Substitutions in a nanobody directed at a bacterial SH3 domain-containing protein

A phenylalanine set between a tryptophan and a cysteine near the C terminus is the most distinctive residue of the site considered here. The target is an SH3 domain-containing protein from Betaproteobacteria, possibly just one domain of it, and the binder is a 126-residue nanobody. All structures and effects on binding are a model's predictions, presumably reasonable but not measured.

Target sequence: MIVSIDFSLFSSPTKAYGNVTGDICIDGSVQVGDDVRILQPEEGDWFTGSLKVISISKIPGDSKLLIGLQDVVTRTPEDAARLCFRFKREIGWFCDVYD

Starting nanobody: QVQLVESGGGLVQAGGSLRLSCAASGRTDDAYAFGWFRQAQGKEREFVATIRVRFGGPYYTNSVKGRFTISRDDATNTVYLQMNSLKPEDTAIYYCAALEYFPGRRLTSANDYDYWGQGTQVTVSS

The predicted pose of the binder on its target:
């Protein structure tokens, strides 16, 4: 089934970098606590490519579910920017980068 | 479908503090995020702070970081803006806004917010 996803991207544990949204196809049902693979991990990567489902809600006026995923915390703004680029280019997701 | 009413504005001296409140009513379950925006005389409405309802930390425009805090009380459907160390350049009409989820919406863009309060005046004298 097609679902919408949403999570935050941090450039440090306390500094928000942006918000990531997009659609993904999931086989079967989804539950809070499930892992969702969103990117293929690269060798030696600090990011595993999977995020846990932390919330499931309805989108008003839409049949798709909104799946809140675990936030991604990078160590630097440069790493956050690199991930946003991959989300946009490899998957076509929207990255709302904060100022 | 979501009604927003701001309160707590007023006149304060530089260095002072105010707490703004935004009471949300109606179909508040439709709100994905809340934001505070401000408009100084003769200027465009600008982003101040945003908070998502379900998760994620708040985000602030650079000029207010460390001085302003956005928070939300789920039990009362109220969003707050605690403003400390106020400066004359913080003088503006402050607006509360709410945004429904839609792919590609920006939390920091006033044009993407669906519901708006009437505004409350904050005046900071030197």
């Amino acid at each position: 089934m097609i679902v919408s996803i949403d999570f935050s991207l941090f450039s440090s544990p306390t500094k928000a970098y942006g918000n990531v949204t997009g659609d993904i196809c999931i086989d079967g049902s989804v539950q809070v606590g499930d892992d969702v693979r969103i990117l293929q991990p690269e060798e030696g990567d600090w990011f595993t490519g999977s995020l846990k489902v932390i919330s499931i809600s309805k989108i008003p006026g839409d049949s798709k579910l909104l799946i809140g995923l675990q936030d991604v915390v990078t160590r630097t703004p440069e790493d956050a920017a690199r991930l946003c680029f991959r989300f946009k280019r490899e998957i076509g997701w929207f990255c709302d980068v904060y100022d | 479908q979501v009604q927003l009413v701001e309160s707590g504005g007023g006149l304060v001296q530089a260095g002072g503090s105010l707490r703004l409140s935004c009471a949300a009513s109606g179909r508040t379950d439709d709100a994905y995020a809340f934001g505070w925006f401000r408009q100084a005389q003769g200027k465009e409405r600008e982003f101040v702070a945003t908070i998502r309802v379900r998760f994620g930390g708040p985000y602030y425009t650079n000029s207010v970081k460390g001085r302003f805090t956005i928070s939300r009380d789920d039990a009362t459907n109220t969003v707050y803006l605690q403003m400390n160390s106020l400066k004359p350049e913080d003088t503006a009409i402050y607006y509360c806004a709410a945004l429904e989820y839609f792919p590609g919406r920006r939390l920091t863009s006033a044009n993407d917010y669906d519901y708006w309060g009437q505004g409350t005046q904050v005046t900071v004298s030197s």

Nanobody positions are numbered sequentially along the chain. Each design makes one substitution in the incumbent, the best design so far. The first incumbent is the starting nanobody, which the model cannot place on the target with confidence.

Design 1. Y to M at position 101 replaces an aromatic residue of CDR3, which has no assignable contacts, with a flexible thioether. Following this substitution, the binder is predicted to bind the target less tightly. Its placement remains uncertain, so no particular lost contact can be blamed. Y101 is retained.

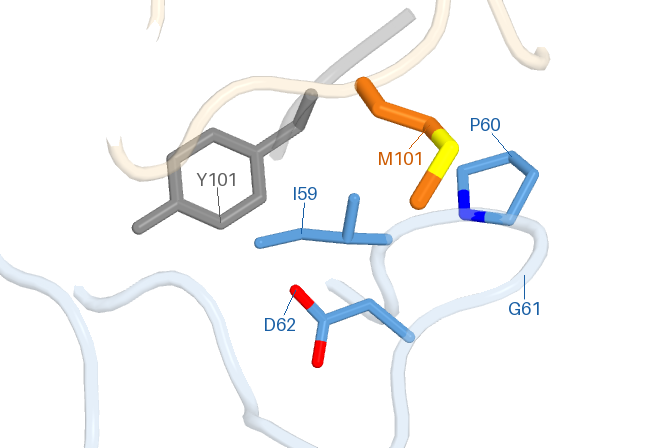
Y to M at position 101 near target I59, P60, G61 and D62, with the old binder laid onto the new pose; the old side chain is gray, the new one orange and target residues blue. These views use one predicted model apiece and draw its polar contacts as dashes; a bond that most other predictions lack is treated as absent in the text.

Design 2. G to F at position 104 adds an aromatic ring to CDR3, at a glycine with no known partner. Once phenylalanine is in the sequence, predicted affinity is lower. No reliable complex emerges, which suggests that a ring here is not enough to anchor the loop. The substitution is dropped.

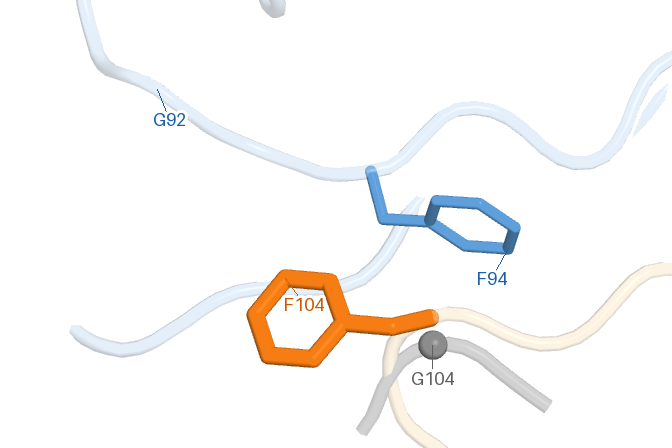
G to F at position 104, with target G92 and F94.

Design 3. R to P at position 52 removes a positive charge from CDR2, where the arginine's contacts are undefined. Versus the incumbent, the proline design is expected to bind worse. The pose is still unresolved. Either the lost charge or proline's restriction of the backbone could be responsible, and R52 stays.

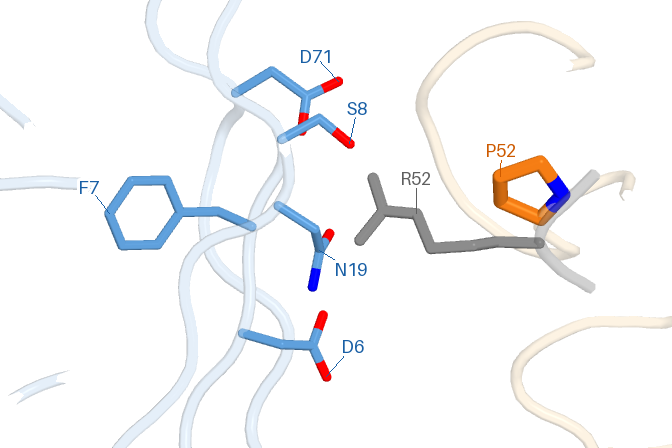
R to P at position 52, with target D6, F7, S8, N19 and D71.

Design 4. Y to V at position 32 exchanges a CDR1 tyrosine of undetermined contacts for a short, branched side chain. Following the exchange, the binder is predicted to hold the target less tightly. The model gives no dependable interface, though valine lacks both the reach and the hydroxyl of tyrosine, and either may matter. The incumbent stands.

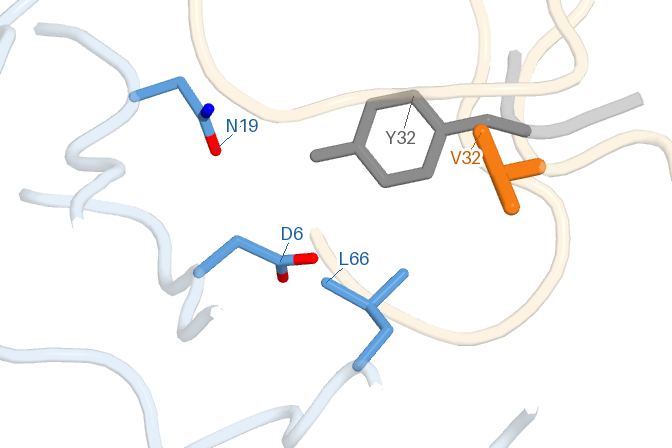
Y to V at position 32, with target D6, N19 and L66.

Design 5. Y to S at position 32 removes the ring of the same unplaced tyrosine but keeps a hydroxyl. With serine in the sequence, computed affinity is lower. There is again no trustworthy pose. Taken with valine, the result suggests that a small side chain, polar or not, is a poor replacement, and Y32 is kept.

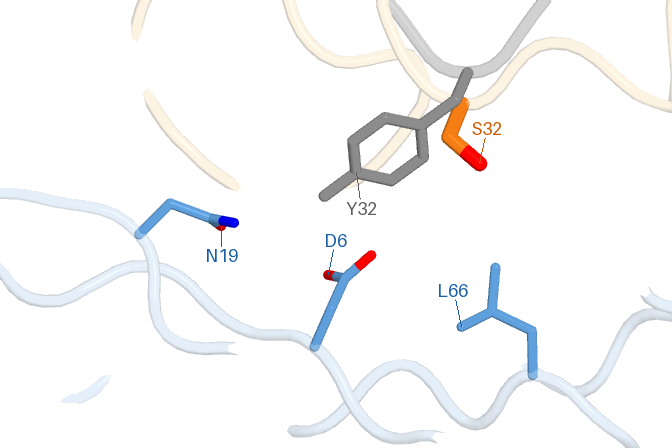
Y to S at position 32, with target D6, N19 and L66.

Design 6. Y to E at position 59 puts a negative charge in CDR2, in place of a tyrosine with no established contacts. Versus the incumbent, this design is predicted to bind about equally well. Neither is docked reliably, so the apparent tolerance is only weak evidence about the position. The substitution is not adopted.

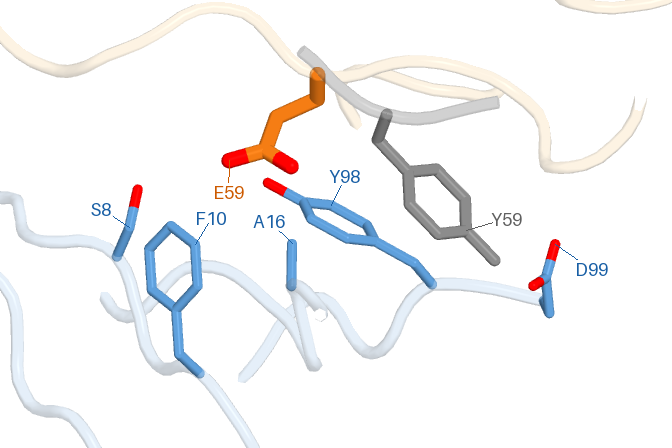
Y to E at position 59, with target S8, F10, A16, Y98 and D99.

Design 7. P to Y at position 103 replaces a CDR3 proline whose surroundings on the target are unknown. Following this substitution, the binder is expected to bind less tightly. No new contact can be assigned. Proline limits backbone motion, so its removal may loosen the loop, and P103 remains.

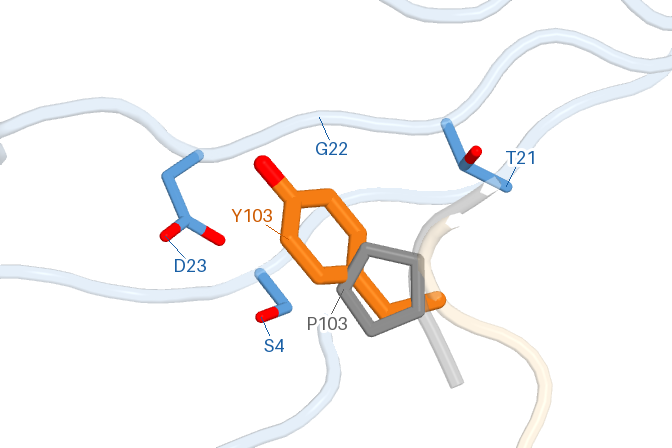
P to Y at position 103, with target S4, T21, G22 and D23.

Design 8. R to A at position 52 cuts the CDR2 arginine, still without defined partners, back to a methyl group. Once alanine is in the sequence, predicted affinity is lower. The complex stays uncertain. Since alanine does not constrain the backbone as proline does, loss of the long, charged side chain is the simpler explanation for both results. The substitution is discarded.

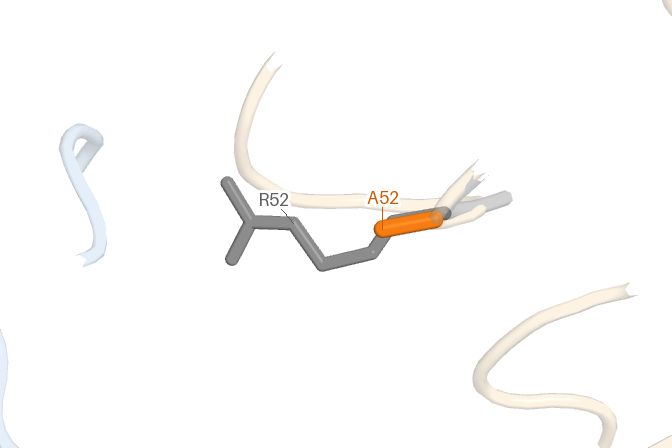
R to A at position 52, with the old binder laid onto the new pose and no target residue close enough to be drawn.

Design 9. Y to V at position 59 substitutes a small hydrophobic residue for the unplaced CDR2 tyrosine. Versus the incumbent, the valine design is computed to bind about as well. It has no settled orientation on the target. Glutamate and valine differ greatly, so their similar outcomes hint at a permissive position. The incumbent is unchanged.

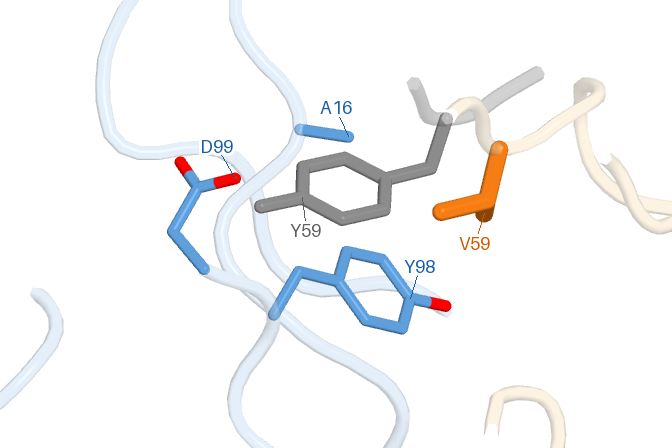
Y to V at position 59, with target A16, Y98 and D99.

Design 10. G to L at position 104 gives the CDR3 glycine, which has no identified contacts, an aliphatic side chain. Following this substitution, the binder is predicted to bind less tightly. Its docking remains ambiguous. As with phenylalanine, hydrophobic bulk alone does not appear to help, and leucine is not kept.

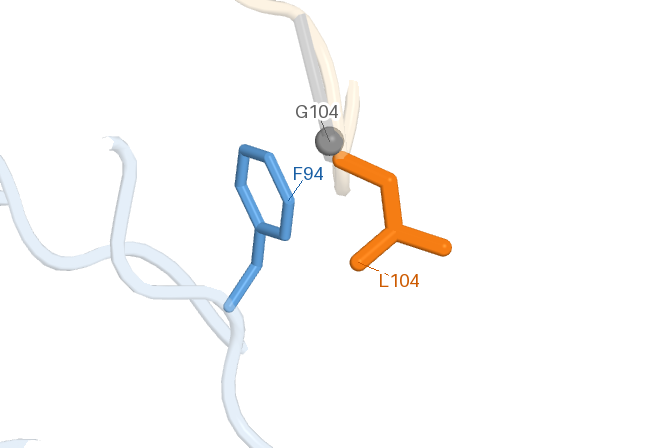
G to L at position 104, with target F94.

Design 11. P to F at position 103 introduces a ring without a hydroxyl at the CDR3 proline, whose partners remain undetermined. With phenylalanine in the sequence, expected affinity is lower. No credible interface is available to explain this. Both aromatic replacements may cost the loop its shape or simply be too large, and the proline is retained.

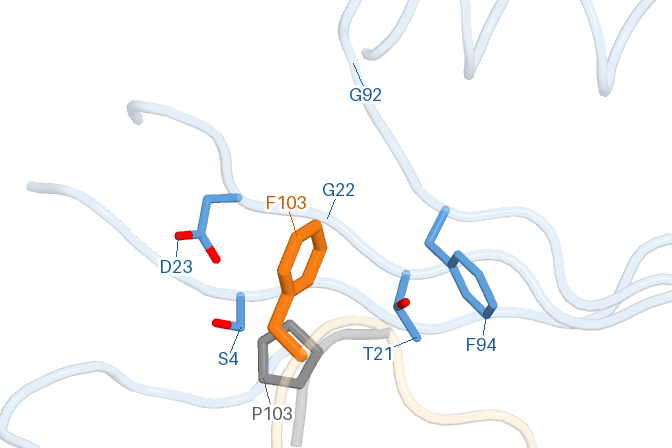
P to F at position 103, with target S4, T21, G22, D23, G92 and F94.

Design 12. Y to L at position 101 trades the CDR3 tyrosine, also without assigned contacts, for a branched hydrophobic residue. Versus the incumbent, this design is predicted to bind worse. The pose is unreliable, but the agreement with methionine suggests that hydrophobicity does not replace whatever the ring or its hydroxyl provides. Y101 stays.

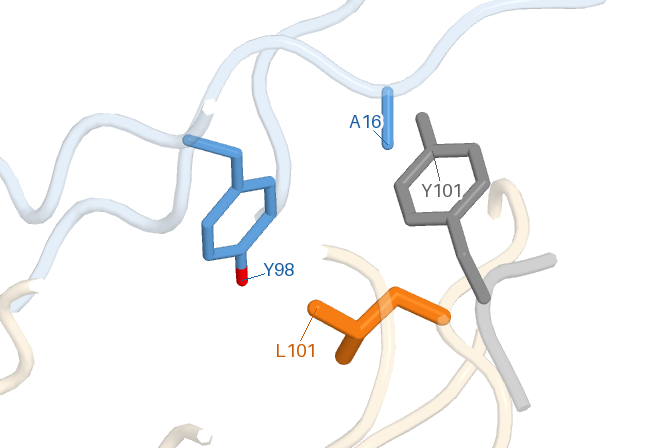
Y to L at position 101 near target A16 and Y98, with the old binder laid onto the new pose.

Design 13. G to R at position 104 places a long, positively charged side chain at the CDR3 glycine, which has no defined contacts. Following this substitution, the binder is predicted to bind the target more tightly. The model now places it with confidence, with binder R104 lying against target F94, the strand phenylalanine near the C terminus. Because phenylalanine and leucine fare worse here, the gain probably reflects something particular to arginine, such as its reach or the attraction between a cation and an aromatic face. This design becomes the incumbent.

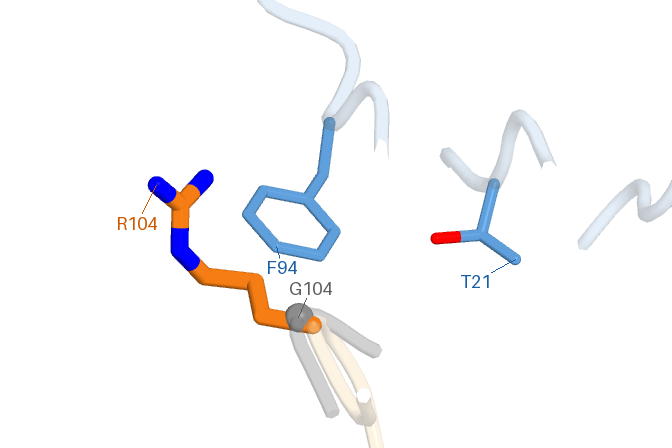
G to R at position 104, with target T21 and F94.

Design 14. G to R at position 57 alters a CDR2 glycine that only grazes target D71. Once this arginine is in the sequence, predicted affinity is higher. Binder R57 forms a salt bridge with target D71, donates a hydrogen bond to the backbone of target P13 and rests against target F10. An acid, a backbone carbonyl and an aromatic ring together suit arginine well, and the gain likely comes from engaging groups that glycine cannot reach. The substitution is carried forward alongside R104.

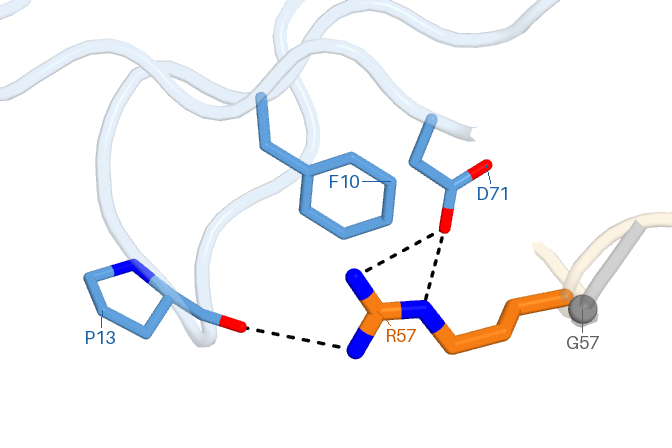
G to R at position 57, with target F10, P13 and D71.

Design 15. T to V at position 108 swaps a hydroxyl for a methyl group on a CDR3 residue that contacts target Y98. Versus the incumbent, the valine design is predicted to bind far worse. Binder V108 still meets the same tyrosine, so the contacts do not explain the size of the loss. The two side chains are nearly identical in shape, which points to the hydroxyl, perhaps as a support for the loop's conformation. T108 is kept.

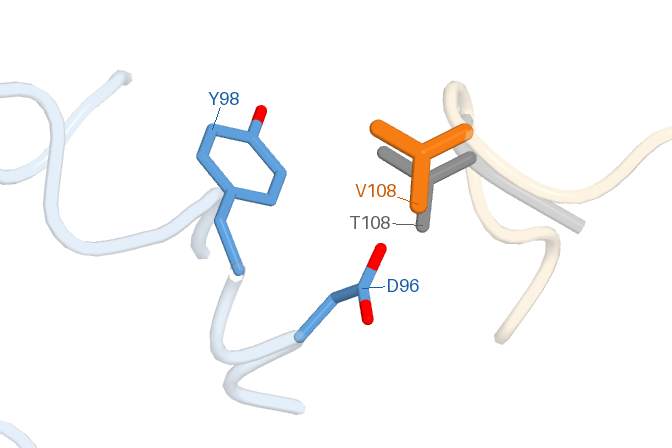
T to V at position 108, with target D96 and Y98.

Design 16. R to K at position 52 shortens a CDR2 side chain that forms a salt bridge with target D6 and a hydrogen bond with target S8. Following this substitution, the binder is expected to bind more tightly. Binder K52 keeps the salt bridge and hydrogen-bonds to target N19 instead of S8. Target N19 also gains a hydrogen bond from binder Y32 and a contact with binder L107. Lysine retains the charge that proline and alanine remove, and its smaller head may let all three CDRs settle around this asparagine. The design becomes the incumbent.

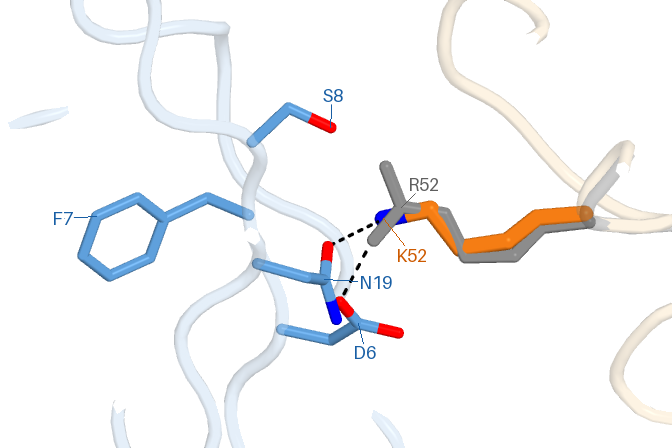
R to K at position 52, with target D6, F7, S8 and N19.

Design 17. T to V at position 108 is now made in the K52 background, where the threonine still sits against target Y98. Once valine is in the sequence, computed affinity is lower. The contact with Y98 persists, but the hydrogen bond from binder Y32 to target N19 disappears. A change in CDR3 thus seems to disturb CDR1, consistent with a structural role for the threonine hydroxyl. The incumbent stands.

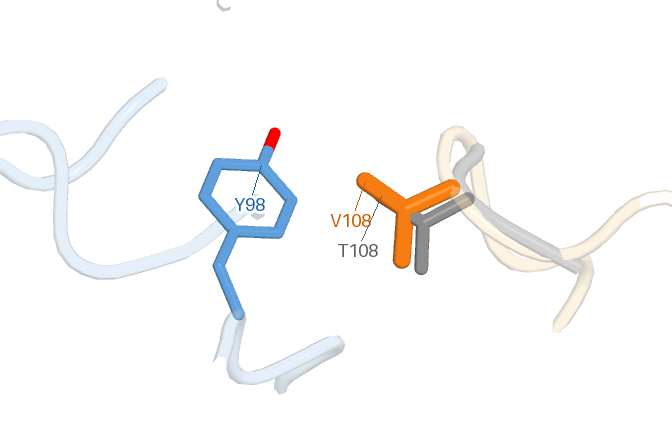
T to V at position 108 in the K52 background, with target Y98.

Design 18. Y to S at position 59 removes a CDR2 ring that lies against target A16 and Y98. Versus the incumbent, this design is predicted to bind about equally well. Binder S59 only brushes target F10, A16 and Y98, but new contacts appear elsewhere. Binder R57 makes a backbone hydrogen bond to target D71, binder N62 hydrogen-bonds to target K15, and binder K65 leans on target T14. These may offset the lost ring, or the ring may contribute little, as glutamate and valine also suggest. Y59 is retained.

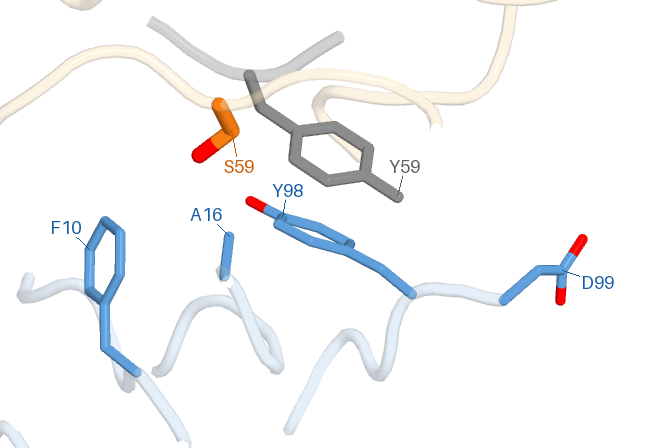
Y to S at position 59, with target F10, A16, Y98 and D99.

The best design overall is design 16, which carries R at position 104, R at position 57 and K at position 52. It is predicted to bind far better than the starting nanobody, and its interface is modelled with confidence.

Final nanobody: QVQLVESGGGLVQAGGSLRLSCAASGRTDDAYAFGWFRQAQGKEREFVATIKVRFGRPYYTNSVKGRFTISRDDATNTVYLQMNSLKPEDTAIYYCAALEYFPRRRLTSANDYDYWGQGTQVTVSS

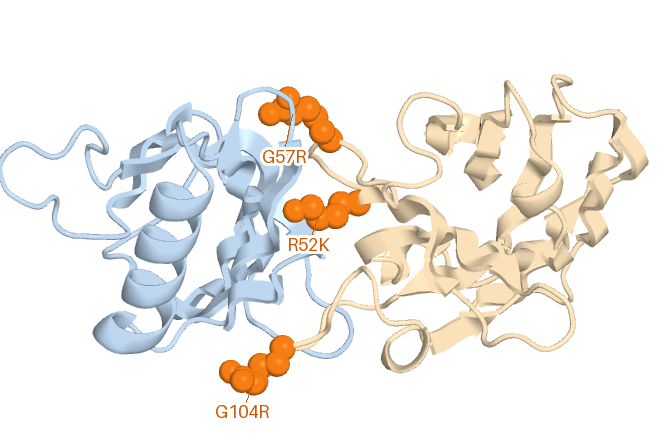
The whole final complex, with the target in pale blue, the binder in pale orange and the side chains that differ from the start as orange spheres.

On this largely strand-built surface, the predictions favor positive side chains at three binder positions. Position 104 favors arginine against target F94, and position 57 favors arginine among target F10, P13 and D71. Position 52 favors lysine over arginine, pairing with target D6 while also reaching target N19.

The predictions also favor keeping several original binder residues. Y32 hydrogen-bonds to target D6 and N19 and contacts target L66, Y101 covers target S4, I59 and L66, and T108 meets target Y98. Binder P103 is preferred to either aromatic residue tried. The evidence at positions 32, 101 and 103 is less secure, because it comes from designs without a reliable pose. Position 59 appears tolerant, although no replacement brings a clear gain.

Other modelled contacts are untested by substitution. Binder F55 lies on target D6, I54, S55 and G68, and binder R106 on target F94 and D96, while binder L107 touches target N19 and makes a backbone hydrogen bond to target D96. Binder D30, R54 and K65 reach target P60, S57 and T14, respectively.

The predictions disfavor purely hydrophobic bulk at binder position 104, loss of the positive side chain at 52, small residues at 32, methionine or leucine at 101, and aromatic rings at 103. They also disfavor valine at 108 in both backgrounds tried, even though it preserves the shape of threonine and its contact with the target.